Q: An arginine sticks out from a helix at the site where this nanobody is modelled. What surrounds it? The target is a DUF2849 domain-containing protein from Hyphomicrobiales.

Target sequence: MKVITANRLLDGEAVWLGANVTWVERLAFAEVYEGKEAVADALTVARQAEADQKIVGAYDMDVTVEDGVIAAKRLRERIRAAGPTTHPQLGKQSGLASA

Starting nanobody: DVQLVESGGGLVQPGGSLRLSCAASGDTSSILAMGWYRQAPGKQRELVATITSRGRLFYADSVKGRFTISRDNAKNTVYLQMNSLRPEDTAVYYCNALTADDDGNYYDYWGQGTLVTVSS

Modelled complex:
């Protein structure tokens, strides 16, 4: 299972591709893709957003989903998802991600 | 591995047309999307157009209405029809293929590029 992640061009914030071609600031709100074709379509959407100068550095990342909770598989991505935000009032840290 | 060979580039006057072709060979069953990027001297490579295995299309805003991407699945070939060419379209055009392996890794493959020059 995969989600698509990038950095927002405006402020460098870590973001994830959500429903309806939205870019969300929390991994918990990301759209989860399963299967090669679904991930490829999502990557194409992300590359369009990059070409439209909304985000940079889009890539797929591995996740697990347990009881509706999305978790990054790799340590780098867990750290990035829990990292500081340029919008402190929005907060990226989640009690689930910090376990 | 996938190999990509571009053709159809050349010199054309503003307002003219060219058709680029990109033939894929090798592990073509792993291809999930094909498309075109371009790079002008001193600039970053930019996405021009993409077609996915499900038939989804993307065009950069700068080429919408002038460029058309299409695919011949029997030949593993994609085409870029470029109409109403402008000097700003001058670039090396690279074919790209997005593939996936069985372990869930995604890879980009690139052709060698074909030069398009739009000049009066």
């Amino acid at each position: 299972m995969k989600v698509i992640t990038a950095n927002r061009l405006l402020d460098g914030e870590a973001v994830w591709l959500g429903a309806n071609v939205t870019w969300v600031e929390r991994l918990a709100f990301a759209e989860v893709y399963e299967g090669k074709e679904a991930v490829a379509d999502a990557l194409t959407v992300a590359r369009q957003a990059e070409a439209d100068q909304k985000i940079v550095g889009a890539y797929d990342m591995d996740v697990t989903v347990e009881d509706g909770v999305i978790a990054a598989k790799r340590l780098r991505e867990r750290i990035r998802a829990a990292g500081p935000t340029t919008h402190p009032q929005l907060g990226k840290q989640s009690g689930l991600a910090s376990a | 591995d996938v190999q990509l060979v571009e053709s159809g580039g050349g010199l054309v006057q503003p307002g003219g047309s060219l058709r680029l072709s990109c033939a894929a060979s090798g592990d073509t069953s792993s291809i999930l999307a094909m498309g075109w990027y371009r790079q002008a001297p001193g600039k970053q490579r930019e996405l021009v157009a993409t077609i996915t295995s499900r038939g989804r299309l993307f065009y950069a805003d700068s080429v919408k209405g002038r460029f058309t991407i299409s695919r011949d699945n029997a030949k593993n070939t994609v085409y870029l029809q470029m109409n109403s060419l402008r000097p700003e379209d001058t670039a090396v055009y690279y074919c790209n293929a997005l593939t996936a392996d069985d372990d869930g890794n995604y890879y980009d493959y690139w052709g060698q590029g074909t030069l398009v020059t739009v000049s009066s």

A: That is the target's Arg47, paired with the binder's Asp108. The same target helix offers acidic Glu37 and Asp41, along with nonpolar Val39, Ala40 and Leu43. Numbering runs sequentially along each chain and follows no antibody scheme. All structures and binding effects here are computed, and none is measured.

Q: What does the first round, A33V+N96D+L98Y, do?

A: It gives a far poorer predicted binder than the start. The binder's Leu98 originally rests against target Ala40 and Leu43, while its Ala33 and Asn96 graze target Thr44 and Arg47. The variant has no reliable placement, and no single replacement can be blamed.

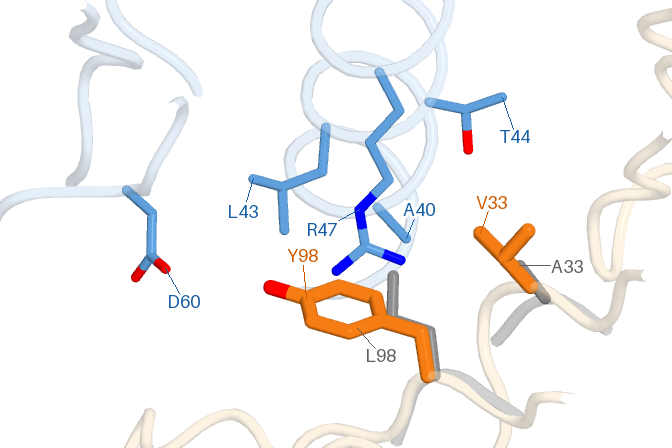
L98Y and A33V are overlaid on the earlier pose near target Ala40, Leu43 and Thr44, with old side chains gray, new ones orange and target residues blue. Only one of the repeated predictions is pictured each time, with dashes for its possible hydrogen bonds; only those that persist from model to model count as bonds in the text.

Q: What about S53K, in CDR2?

A: The modelled interaction gets stronger. The binder's Ser53 hardly reaches target Glu37, whereas the longer, positive lysine lies against it and forms a salt bridge, which probably explains the gain. This becomes the best design so far, the base for further replacements.

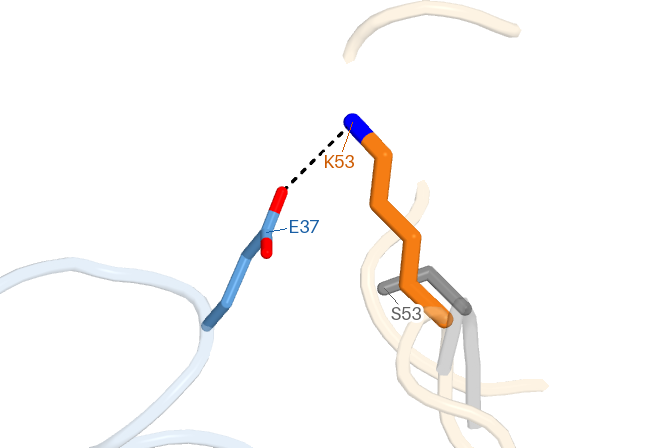
S53K is shown beside target Glu37.

Q: And D108N, in CDR3?

A: The modelled interaction gets much weaker, so Asp108 stays. Asparagine is similar in size but lacks the charge for a salt bridge with target Arg47, and no dependable pose emerges. That suggests the charge matters here.

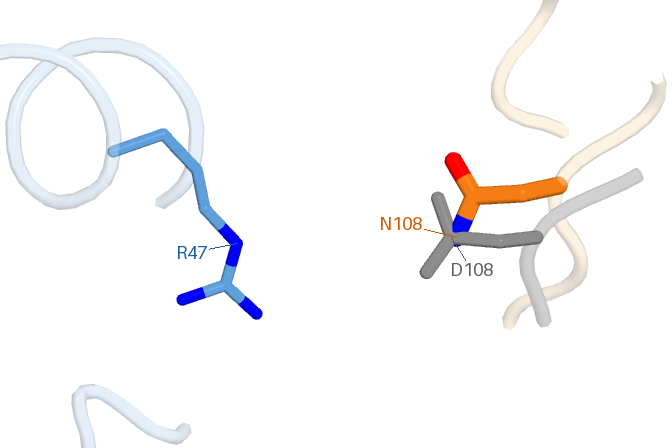
D108N is shown beside target Arg47.

Q: How does T50R fare?

A: It is a much poorer predicted binder and is dropped. Thr50, in the binder's CDR2, sits against target Thr44. With arginine the placement becomes uncertain, perhaps because a long, positive side chain is crowded there or repelled by target Arg47.

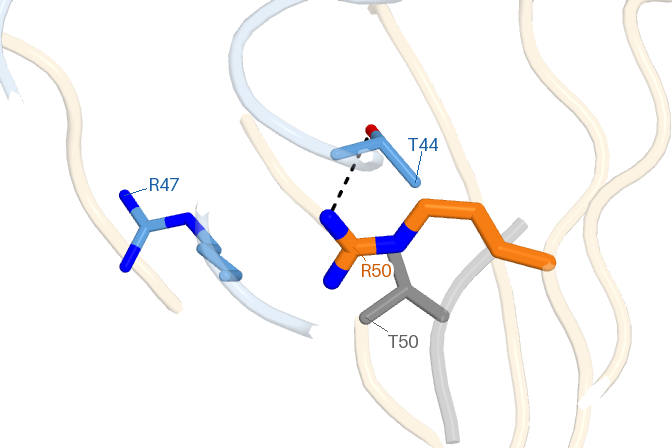
T50R appears with target Thr44 and Arg47.

Q: What happens with G104N?

A: Predicted binding is about the same, so the replacement is not adopted. Either residue at this CDR3 position makes a backbone hydrogen bond to target Lys2, a contact that apparently does not depend on glycine.

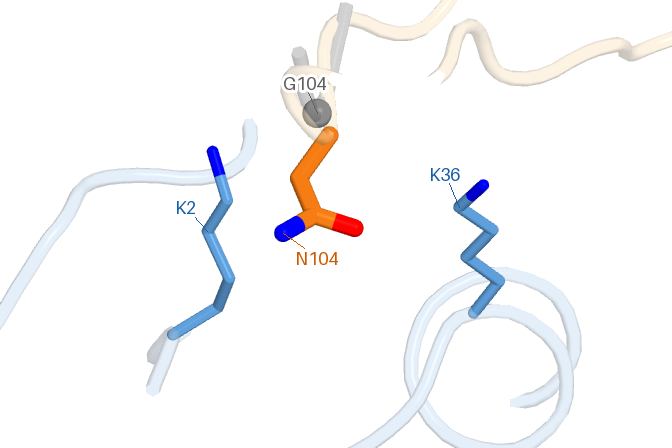
G104N appears with target Lys2 and Lys36.

Q: What comes of A33L+L98P+A100I?

A: The modelled interaction gets far weaker, and the set is discarded. Beforehand, the binder's Ala33 grazes target Thr44, its Leu98 meets target Ala40 and Leu43, and its Ala100 meets target Lys36. Afterwards no pose is trustworthy. Proline may distort CDR3, or the larger side chains may crowd the interface.

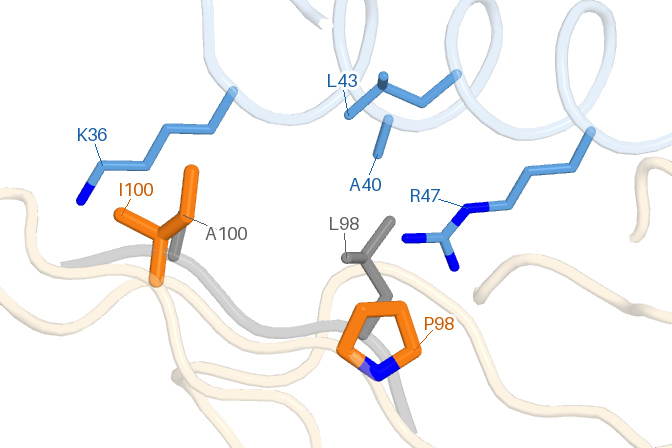
A100I and L98P are overlaid on the earlier pose near target Lys36, Ala40 and Leu43.

Q: And F58V+G104N+Y106F?

A: This is a better predicted binder and becomes the best design so far. In CDR2, Val58 keeps phenylalanine's contacts with target Thr44 and Gln48 but loses Val45. In CDR3, Asn104 keeps the backbone bond to target Lys2, and Phe106, lacking tyrosine's hydroxyl, still covers target Val39, Leu43 and Asp60. Both now also touch target Lys36. That packing may help, but the credit belongs to the set.

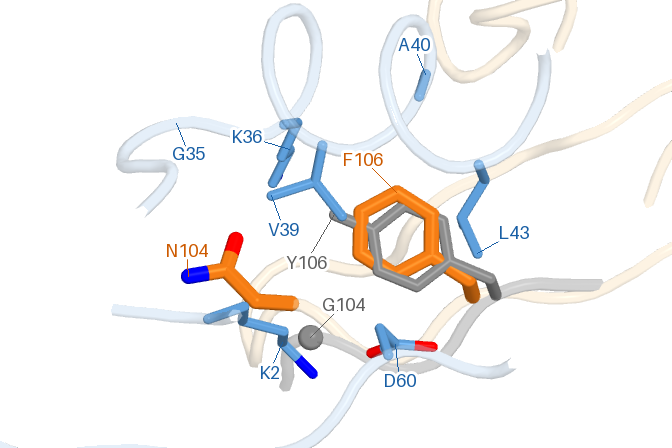
Y106F and G104N are shown with target Lys2, Lys36, Val39, Leu43 and Asp60.

Q: What does D108E do?

A: It makes a poorer predicted binder, so aspartate remains. Glutamate keeps the negative charge, yet the salt bridge with target Arg47 gives way to a glancing contact. Its extra methylene probably puts the carboxylate out of position.

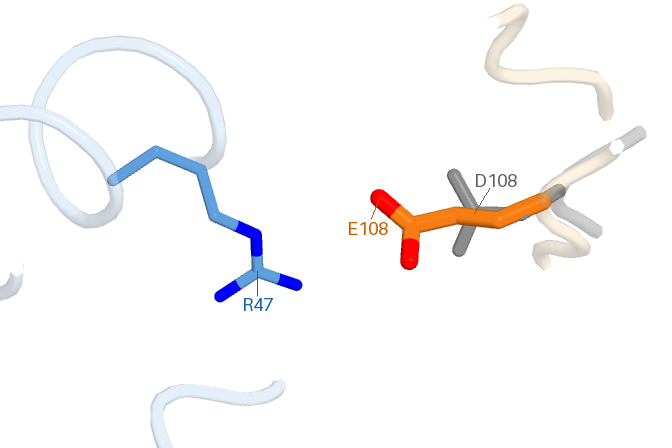
D108E is drawn next to target Arg47.

Q: How about L32W+R56K+F106M?

A: The modelled interaction gets much weaker, and none of these is kept. In the best design so far, Leu32 of CDR1 touches target Lys36, Glu37 and Ala40. The binder's Arg56 lies against target Asp41 and Val45, and its Phe106 covers the patch around target Val39 and Leu43. The variant cannot be placed with confidence, leaving the cause unresolved.

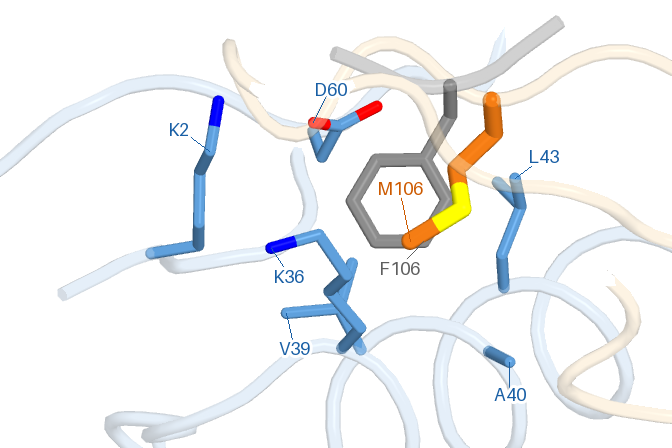
F106M is drawn with target Lys36, Val39, Leu43 and Asp60.

Q: What is the result of L32G+A100E+F106L?

A: It is a far poorer predicted binder, with no reliable pose, and is set aside. Glycine removes the binder side chain that meets target Lys36, Glu37 and Ala40, glutamate adds bulk and charge beside target Lys36, and leucine replaces the ring over target Val39 and Leu43. Lost packing is a plausible cause.

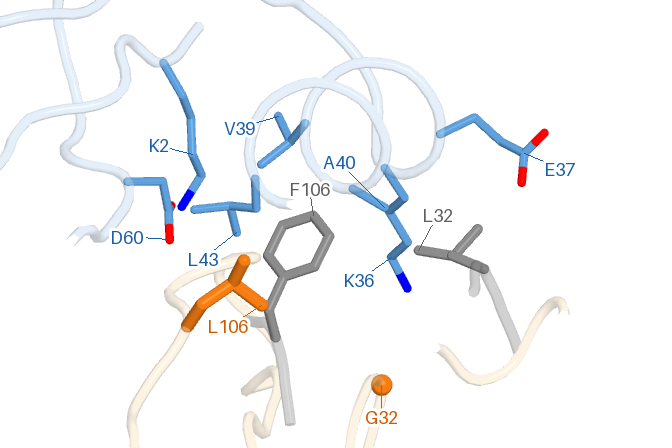
F106L and L32G appear with target Lys36, Glu37, Val39, Ala40 and Leu43.

Q: And the round with L32V+K53S+F106V?

A: The modelled interaction gets far weaker, so the best design so far stands. The binder's Val32 no longer reaches target Glu37, and its Ser53 gives up the salt bridge to that residue. Its Val106 retains only target Leu43, losing Lys36, Val39 and Asp60. The binder's Leu98 also leaves target Ala40 and Leu43. New hydrogen bonds from its Asn104 and Asn105 suggest that CDR3 settles differently without making up the loss.

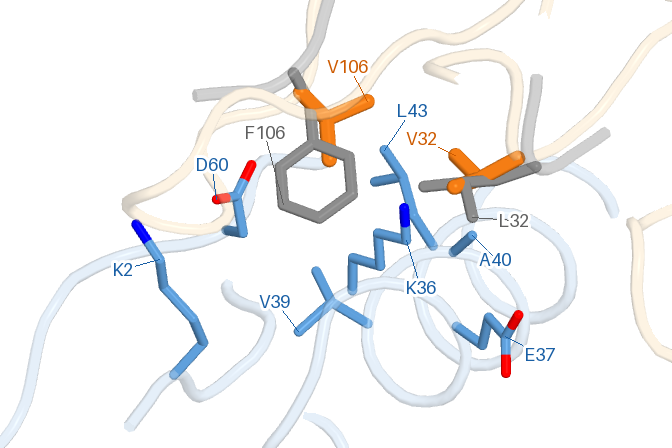
F106V and L32V appear with target Lys36, Glu37, Val39, Leu43 and Asp60.

Q: What does R54K change?

A: The modelled interaction holds about level, and the binder keeps Arg54. Lysine still touches target Glu37 and Asp41 but loses the Ala38 contact and the salt bridge to Asp41. The binder's Arg56 takes up that bridge, which may compensate.

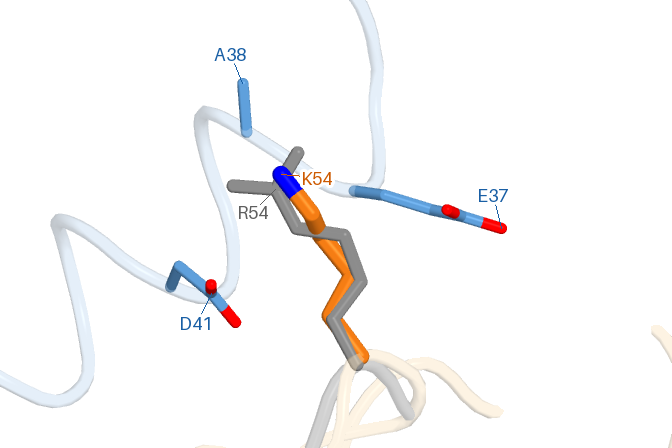
R54K is shown with target Glu37, Ala38 and Asp41.

Q: How does L98F turn out?

A: It is a much poorer predicted binder, so leucine stays. The ring still meets target Ala40 and Leu43 and reaches Arg47 too. Elsewhere, though, the binder's Leu47 leaves target Ala51, its Asn104 loses the bond to target Lys2, and its Phe106 leaves target Lys36. Extra bulk here seems to push other parts of the interface apart.

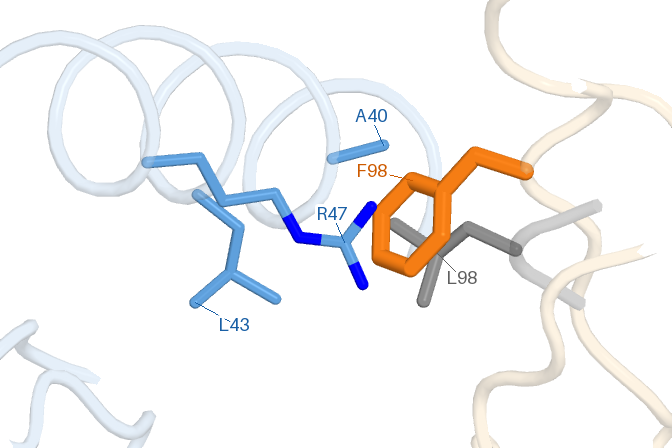
L98F is shown with target Ala40, Leu43 and Arg47.

Q: What about L32V+F106L+D108T?

A: The modelled interaction gets much weaker, and the set is dropped. It trims the binder's side chains near target Lys36 and removes the charge facing target Arg47, leaving no convincing pose. Given D108N, the lost charge could be enough, although this round does not isolate it.

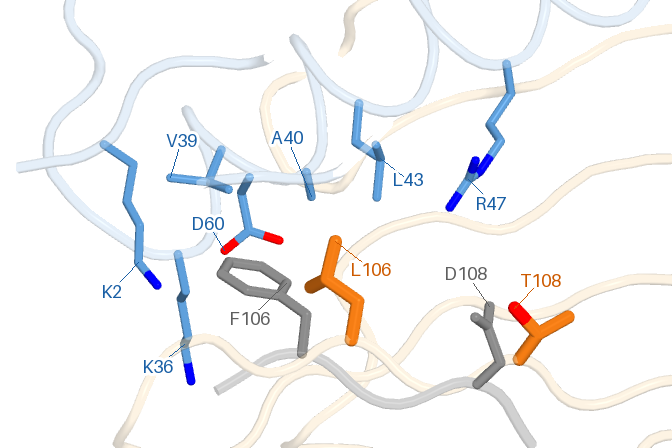
F106L and D108T are drawn with target Lys36, Val39, Leu43 and Arg47.

Q: And T50G?

A: It is a better predicted binder and becomes the best design so far. Glycine gives up threonine's contact with target Thr44 and makes no steady one of its own. However, the binder's framework Tyr37 gains a hydrogen bond to target Arg47, its Asp61 gains a backbone hydrogen bond to target Asp52, and its Val58 reaches target Val45, while its Leu47 leaves target Ala51. Removing the side chain may let this face settle closer, which would also fit the result with arginine.

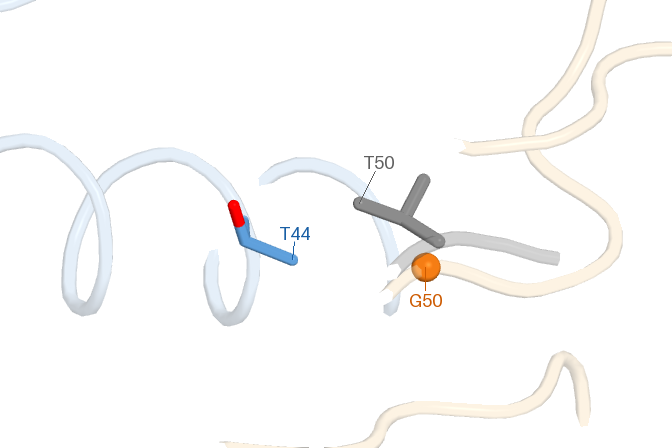
T50G is drawn beside target Thr44.

Q: What happens with N104Q?

A: Predicted binding is essentially unchanged, and Asn104 stays in the binder. Glutamine preserves the backbone bond to target Lys2 but loses the contact with target Lys36. Meanwhile, the binder's Phe106 trades target Lys2 for Asp60.

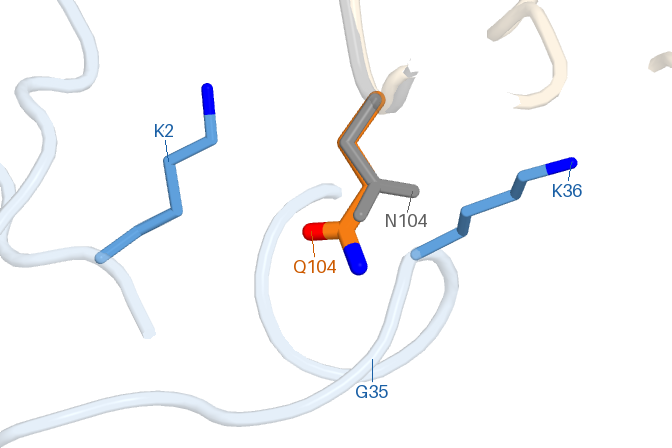
N104Q appears with target Lys2, Gly35 and Lys36.

Q: How does D101K fare?

A: The modelled interaction is about as strong as before, so the replacement is not carried forward. The binder's Asp101 makes a backbone hydrogen bond to target Lys36, which lysine only brushes. Some nearby packing is lost too, but the binder's Asp103 gains a hydrogen bond to the backbone of target Lys36 and touches Gly35, possibly offsetting this.

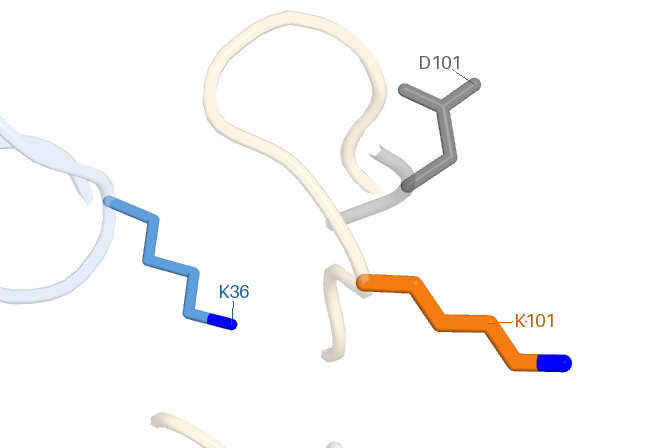
D101K appears beside target Lys36.

Q: Which design comes out best overall?

A: The one carrying T50G+S53K+F58V+G104N+Y106F. It is a far better predicted binder than the start, and its interface is modelled with confidence.

Its sequence: DVQLVESGGGLVQPGGSLRLSCAASGDTSSILAMGWYRQAPGKQRELVAGITKRGRLVYADSVKGRFTISRDNAKNTVYLQMNSLRPEDTAVYYCNALTADDDNNFYDYWGQGTLVTVSS

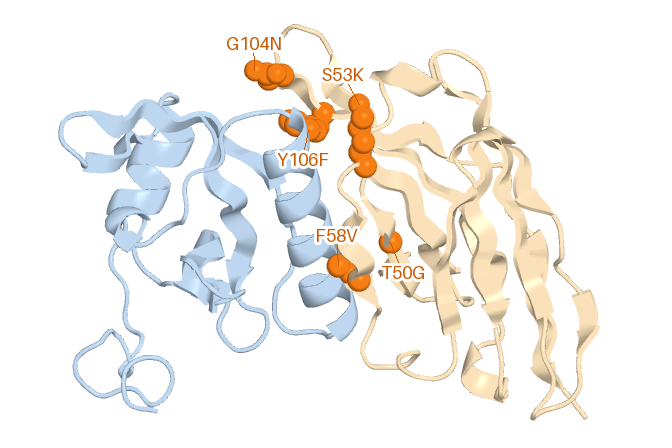
The whole final complex shows the target in pale blue and the binder in pale orange, with side chains that differ from the start as orange spheres.

Q: What does this target want from a binder?

A: The predictions favor well-placed charges around a closely fitted nonpolar patch. Target Arg47 is best met by aspartate at binder position 108, where both charge and length appear to count. Target Glu37 and Asp41 suit positive CDR2 side chains, with lysine at 53 and arginine or lysine at 54.

Between those charges, the predictions favor the binder's Leu98 against target Ala40 and Leu43. They also favor Leu32 and an aromatic ring at 106 on the binder, although that evidence, like the support for its Val58, comes only from combined replacements. Glycine at binder position 50 seems to leave room for framework hydrogen bonds, while positions 101 and 104 tolerate the alternatives tried.

On the binder, the predictions argue against neutralizing or lengthening Asp108, putting a ring at 98, placing arginine at 50, or shrinking 32 and 106 together.